# Substitutions in a nanobody against cytochrome b562

The target was cytochrome b562 from an unclassified Marinomonas, and the sequence used may represent one domain of it.

Target sequence: MKRFFATCVCLISTTAFAQGSCEETNLYQYMEDLKTELKSFSFEVKKGDLAQAGTRIDLMKSLLSQSRDEEPFLFREKGLEGEELTLRQSQYQKGIDRLIGQFEKIESAIEKNDAAQVKALLSDVGKSRKKGHRAFNGDC

Starting nanobody (VHH): QVQLQESGGGLVQAGGSLRLSCAASGSTISGATVGWYRQAPGKQREFVAISTKHGIAYAGSVKGRFTISRDNAKNTVYLQMNSLEPEDTAVYYCNVFVGYRNYWGQGTQVTVSA

The predicted pose of the binder on its target:
Amino acid sequence: MKRFFATCVCLISTTAFAQGSCEETNLYQYMEDLKTELKSFSFEVKKGDLAQAGTRIDLMKSLLSQSRDEEPFLFREKGLEGEELTLRQSQYQKGIDRLIGQFEKIESAIEKNDAAQVKALLSDVGKSRKKGHRAFNGDC
Amino acid sequence: QVQLQESGGGLVQAGGSLRLSCAASGSTISGATVGWYRQAPGKQREFVAISTKHGIAYAGSVKGRFTISRDNAKNTVYLQMNSLEPEDTAVYYCNVFVGYRNYWGQGTQVTVSA
């Protein structure tokens, strides 16, 4: 990571240090925010508000990118260290990157006015989030 | 690489206004997703406002009171904050999302007294 003013923000992301349950983590909050934004997005697509839907996608991609920098609570709960932690963190980050890619496909489908494709891709996002939650968030 | 410098924070009475600025360097903000987030003591960082190539969105708690804007020629993002409430007290952070990376400023303190 490049050291400059943005590093100060990484320190703020570590406020999750102060908690002892998964519901108190930044990652939990990002996933709850993402769920809220997905609901708003679905409504905006239904209304045909493509500008607002596109804005929502951009926000959700940024939230996912912020989530990428977090360590899932499950890794700490299981006491993962060393090479195992590094591997699991990399797998988590690749899962986030795939989700971002799915949102980019949805954005393209919106631009093409392909409502059936938007619906199918949103279903895929839902499945991916459920799988990711089970794989990386445990009983959270 | 991308560097962000916030300014314009301070102490203001409830009902007052402040304008935050965020000067970016190291990359243009033209075409980038830019935003404002805030963090009160003991709370998680929360979304405030975002400006993207598609439009602008706000957190429900600030909608109608806060306005995000940008000046691409000056490479600067703004947050106009009106009708400030004590609950708006936080450190405010500028964010630029470009190239799948988030860049953050150091933050500027906003304190709203009753």

The site was a helical surface centred on target residues G54 to Q66, with E104 and E107 on a neighbouring helix. At the start, the binder's CDR2 lay near target T55 and D58, its CDR3 near S62 and S65, and its framework against L59 and Q66. Numbering runs sequentially along each chain and follows no antibody scheme.

All structures and effects were computed, and none was measured by experiment. Each step was compared with the parent sequence, the best design up to that point.

## 1. K53->H

K53->H in CDR2 scored level with the parent sequence and was not kept. The lysine had only grazed target D58 and E107, and histidine made no steady contact, so there was probably little to lose.

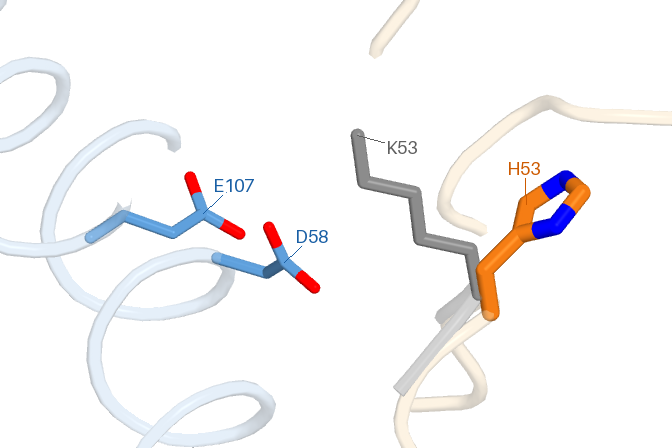
K53->H beside target D58 and E107, with the old side chain gray, the new one orange and target residues blue. The close-ups each come from a single predicted structure, whose polar contacts are dashed; the text follows the consensus of the predictions, so the two can differ.

## 2. Y100->R

With Y100->R in CDR3, the nanobody was expected to be a stronger binder. Tyrosine had hydrogen-bonded to target E104 and packed against it. Arginine formed a salt bridge there, packed on target I100 and kept the backbone hydrogen bond to S65. Binder K53 also gained a salt bridge to target E111. A long cation probably suited this acidic patch, and the substitution was carried forward.

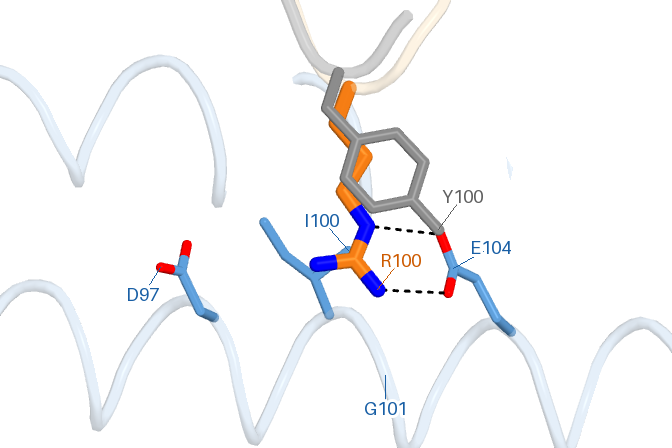
Y100->R with target D97, I100, G101 and E104.

## 3. I56->L

I56->L in CDR2 left the score essentially unchanged and was not adopted. Both isomers merely brushed target Q52 and T55, suggesting that their shape mattered little here.

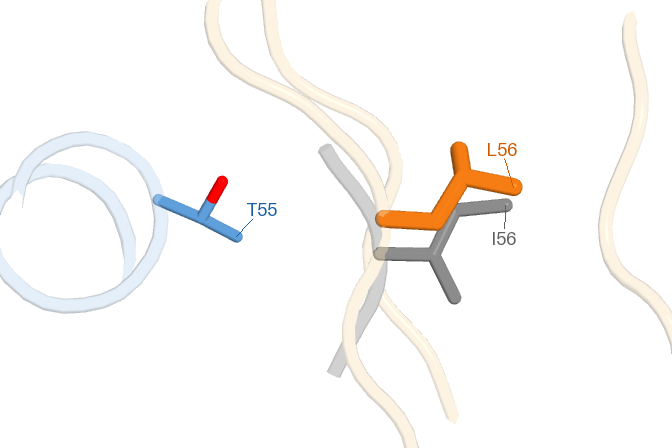
I56->L near target T55.

## 4. R100->K

R100->K scored below the parent sequence, so arginine stayed. Lysine lost the salt bridge to target E104, the packing on I100 and the backbone bond to S65. Positive charge alone was evidently insufficient. Arginine's longer reach and flat guanidinium group may have let it engage both E104 and I100.

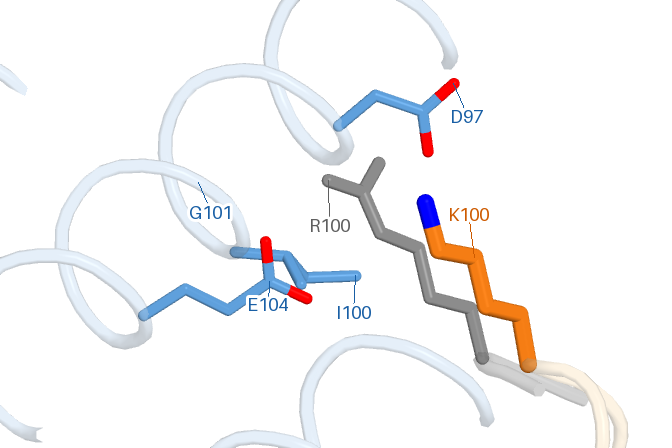
R100->K with target D97, I100, G101 and E104.

## 5. T52->R

By the model, T52->R in CDR2 made the nanobody far less likely to bind, and it was discarded. Threonine had packed against target D58 and hydrogen-bonded to it. The variant could not be placed reliably on the target, so its contacts were unknown. One possibility was that arginine was too bulky for this spot, despite the nearby negative charge.

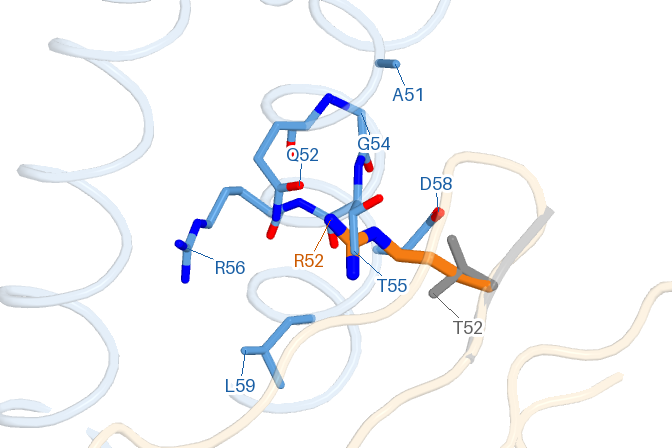
T52->R laid onto the parent sequence's pose, with target residues including T55, D58 and L59.

## 6. A57->L

A57->L in CDR2 scored above the parent sequence and replaced it. Alanine had scarcely reached target Q52 and T55, whereas leucine packed against R56 and L59. The larger nonpolar side chain plausibly covered surface that a methyl group had left exposed. In the framework, binder Q44 gained a hydrogen bond to target N26, while R45 lost one to target Y30.

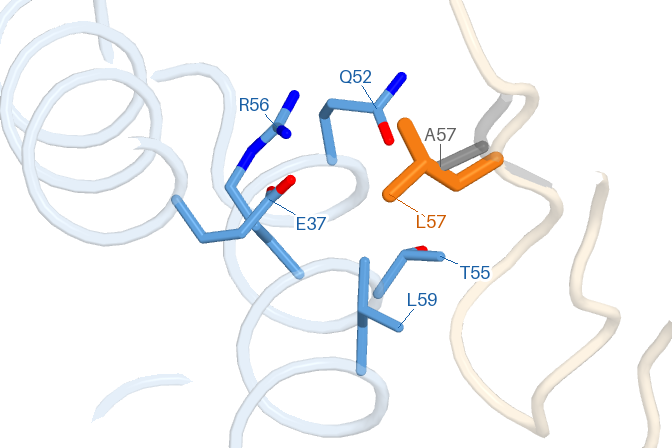
A57->L with target E37, Q52, T55, R56 and L59.

## 7. R101->I

R101->I in CDR3 made no appreciable difference to the score and was not kept. Both side chains had only glancing contact with target S65, which probably explained why the charge was dispensable.

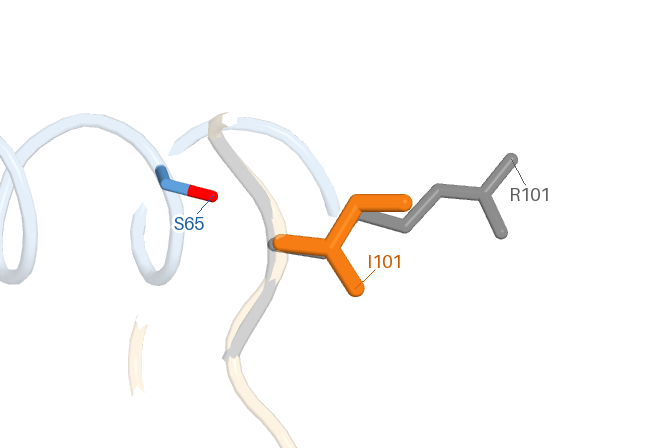
R101->I near target S65.

## 8. N102->Q

The N102->Q variant in CDR3 was expected to be a weaker binder, and asparagine was retained. Asparagine had hydrogen-bonded to target S62 and S65. Glutamine kept the bonds to S62 and the packing on Q66, but only packed against S65. Binder R45 also lost its bond to target Q66. The extra methylene may have put the amide out of register with the serines.

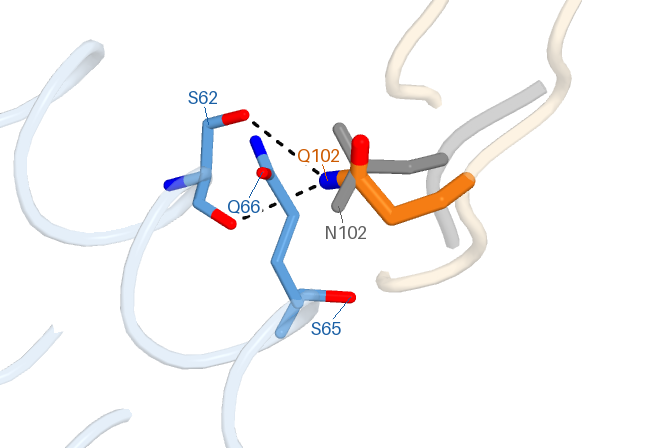
N102->Q with target S62, S65 and Q66.

## 9. R100->S

R100->S scored below the parent sequence and was dropped. Serine preserved the backbone hydrogen bond to target S65 but reached neither I100 nor E104. As with lysine, this suggested that arginine's advantage lay in its side-chain contacts.

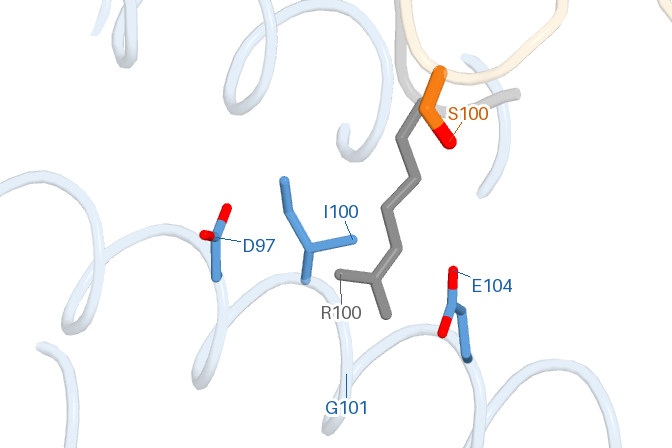
R100->S with target D97, I100, G101 and E104.

## 10. R101->K

The score held steady with R101->K, and the parent sequence stood. Lysine, like arginine and isoleucine, only skimmed target S65, so this position appeared to contribute little.

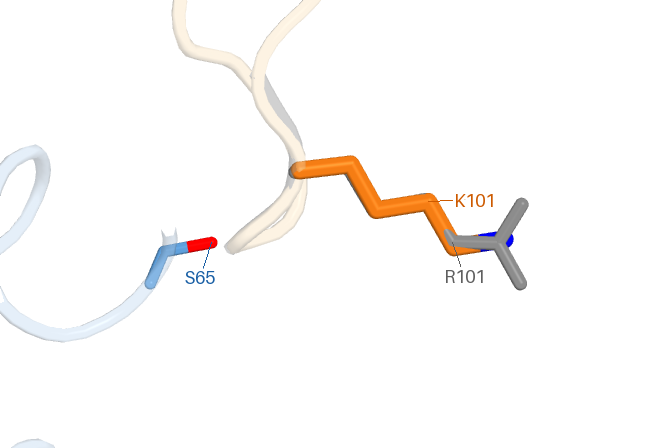
R101->K near target S65.

## 11. H54->Y

H54->Y in CDR2 was about as likely to bind as the parent sequence, by the model, and was not taken forward. Histidine had packed on target G54, T55 and E107 and hydrogen-bonded to D58 and E111. Tyrosine extended the packing to D58 and E111, and bonded to E107 and E111. The hydrogen bond to target D58 from binder T52 gave way to one from T33, and binder L57 lost its packing on target L59. Gains and losses may have cancelled.

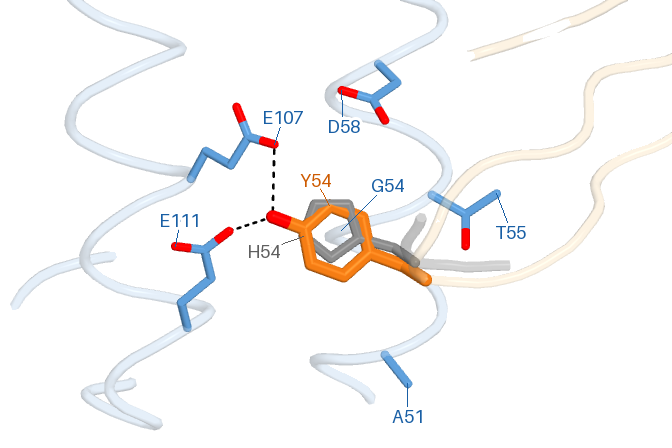
H54->Y with target A51, G54, T55, D58, E107 and E111.

## 12. H54->F

H54->F was expected to give a stronger binder and became the parent sequence. Phenylalanine gave up histidine's hydrogen bonds but packed across target G54, T55, E107, I110 and E111. Binder T33 again took over the bond to target D58 from T52, and binder Y37 traded a bond to target Q66 for packing on L59. Since glycine leaves a helix surface open and I110 is hydrophobic, this patch probably suited a nonpolar group better than the more polar histidine or tyrosine.

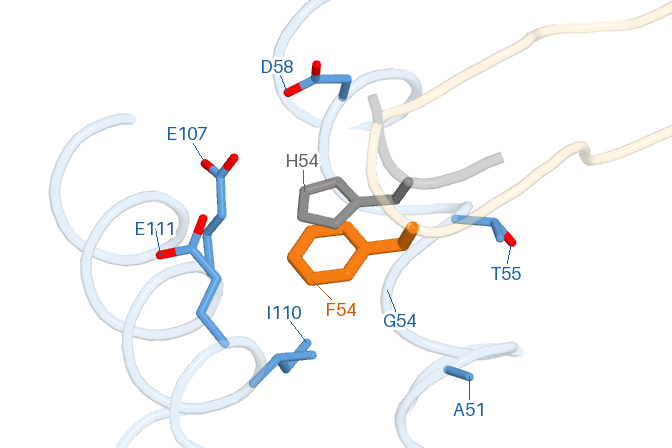
H54->F with target residues including G54, T55, E107, I110 and E111.

## 13. T33->Y

T33->Y in CDR1 scored below the parent sequence and was rejected. Tyrosine spread over target D58, L59 and S62 but lost threonine's hydrogen bond to D58. Binder Y37, L57 and F97 each lost a packing contact, although F97 gained another with target S65. The ring may have crowded its neighbours where a small hydroxyl-bearing residue had fitted.

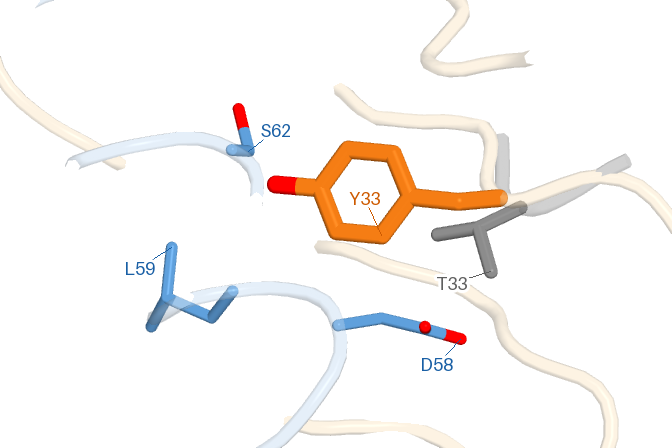
T33->Y with target D58, L59 and S62.

## 14. F54->E

The model rated F54->E less likely to bind, so phenylalanine remained. Glutamate still packed on target G54 and T55 but no longer on E107, I110 or E111, and binder K53 lost its packing on E107. Repulsion from the two target glutamates was a likely contributor.

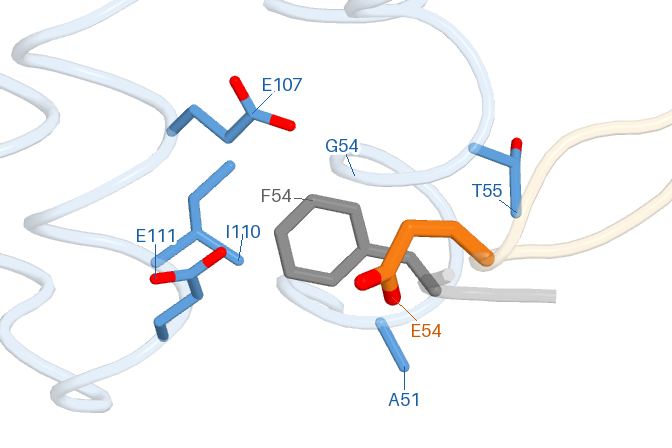
F54->E with target A51, G54, T55, E107, I110 and E111.

## 15. F54->N

F54->N scored below the parent sequence and was set aside. Asparagine hydrogen-bonded to target D58 and, through its backbone, to T55, but lost the packing on E107, I110 and E111. Binder T52 displaced T33 as a partner of D58. Even without a charge, a polar residue seemed a poor replacement for a nonpolar one.

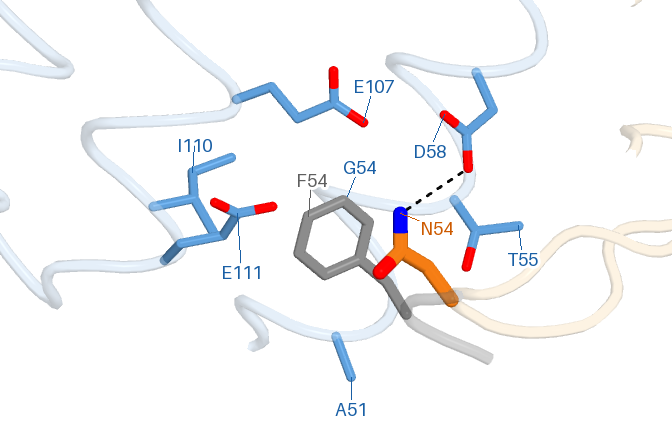
F54->N with target residues including G54, T55, D58, E107 and I110.

## 16. F54->L

F54->L scored on a par with the parent sequence, which was kept. Of phenylalanine's five packing partners, leucine retained only target G54, so the contacts did not explain the tie. Across the series, hydrophobic character appeared to matter more than an aromatic ring.

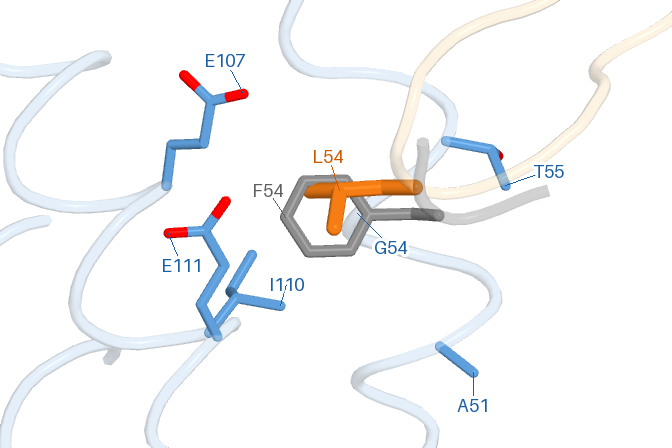
F54->L with target A51, G54, T55, E107, I110 and E111.

## 17. F97->V

With F97->V in CDR3, the nanobody was expected to be a much weaker binder, and the substitution was discarded. Phenylalanine had rested on target D58, K61 and S62, while valine hardly reached S62. Binder T33 also lost its hold on target D58, and Y37 its packing on L59. The ring probably acted as a central anchor that valine was too short to replace.

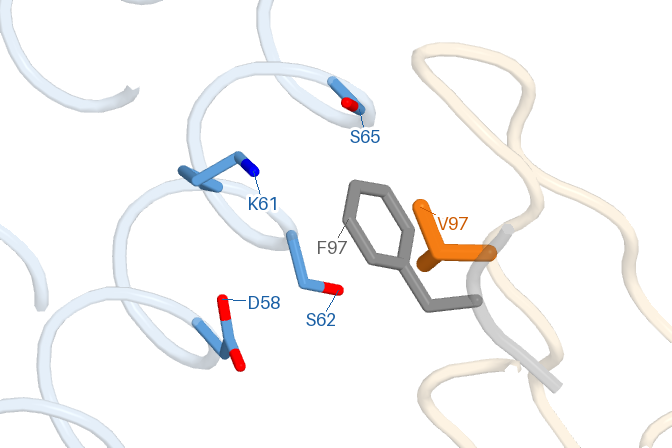
F97->V with target D58, K61, S62 and S65.

## 18. G55->N

G55->N in CDR2 scored below the parent sequence and was not kept. Glycine had lain only lightly against target T55. Asparagine hydrogen-bonded to that residue's backbone, but the binder shifted, losing the contacts of its T33 with target D58 and its Y37 with target L59. The loop may have needed glycine's small size or backbone freedom.

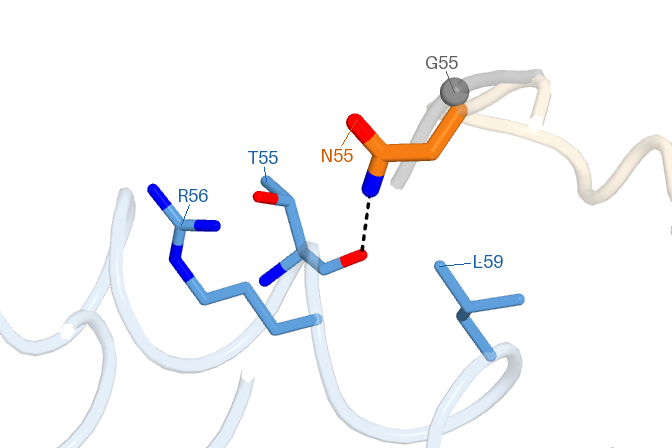
G55->N with the old binder laid onto the new pose, showing target T55, R56 and L59.

## Final design

The best design was that of step 12, carrying Y100->R + A57->L + H54->F. It scored far above the starting nanobody, and its interface was predicted with confidence.

Final sequence: QVQLQESGGGLVQAGGSLRLSCAASGSTISGATVGWYRQAPGKQREFVAISTKFGILYAGSVKGRFTISRDNAKNTVYLQMNSLEPEDTAVYYCNVFVGRRNYWGQGTQVTVSA

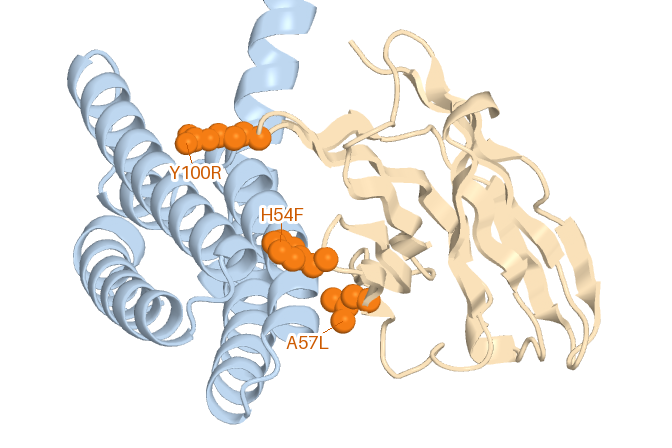
The final complex, with the target pale blue, the binder pale orange and side chains differing from the start as orange spheres.

## What the predictions favored

The predictions favored nonpolar packing along the central helix, flanked by positive charges facing the target's glutamates. The binder did best with a large ring at 97 over target D58, K61 and S62, phenylalanine or leucine at 54 over target G54, and leucine at 57 against target T55 and R56. Framework Y37 and F47, with CDR2 I50, covered target L59, though these three were never varied.

Among polar contacts, the model favored arginine at binder position 100 for target E104 and I100, threonine at 33 for D58, and asparagine at 102 for S62. Binder K53 ended up bridging target E107 and E111, but was tested only before those bridges formed. Positions 56 and 101 tolerated the substitutions tried.

The predictions argued against bulky residues at binder positions 33 and 52, replacing glycine 55 with asparagine, shrinking 97, lengthening 102, glutamate or asparagine at 54, and lysine or serine at 100. A new hydrogen bond did not make up for lost packing or a displaced pose.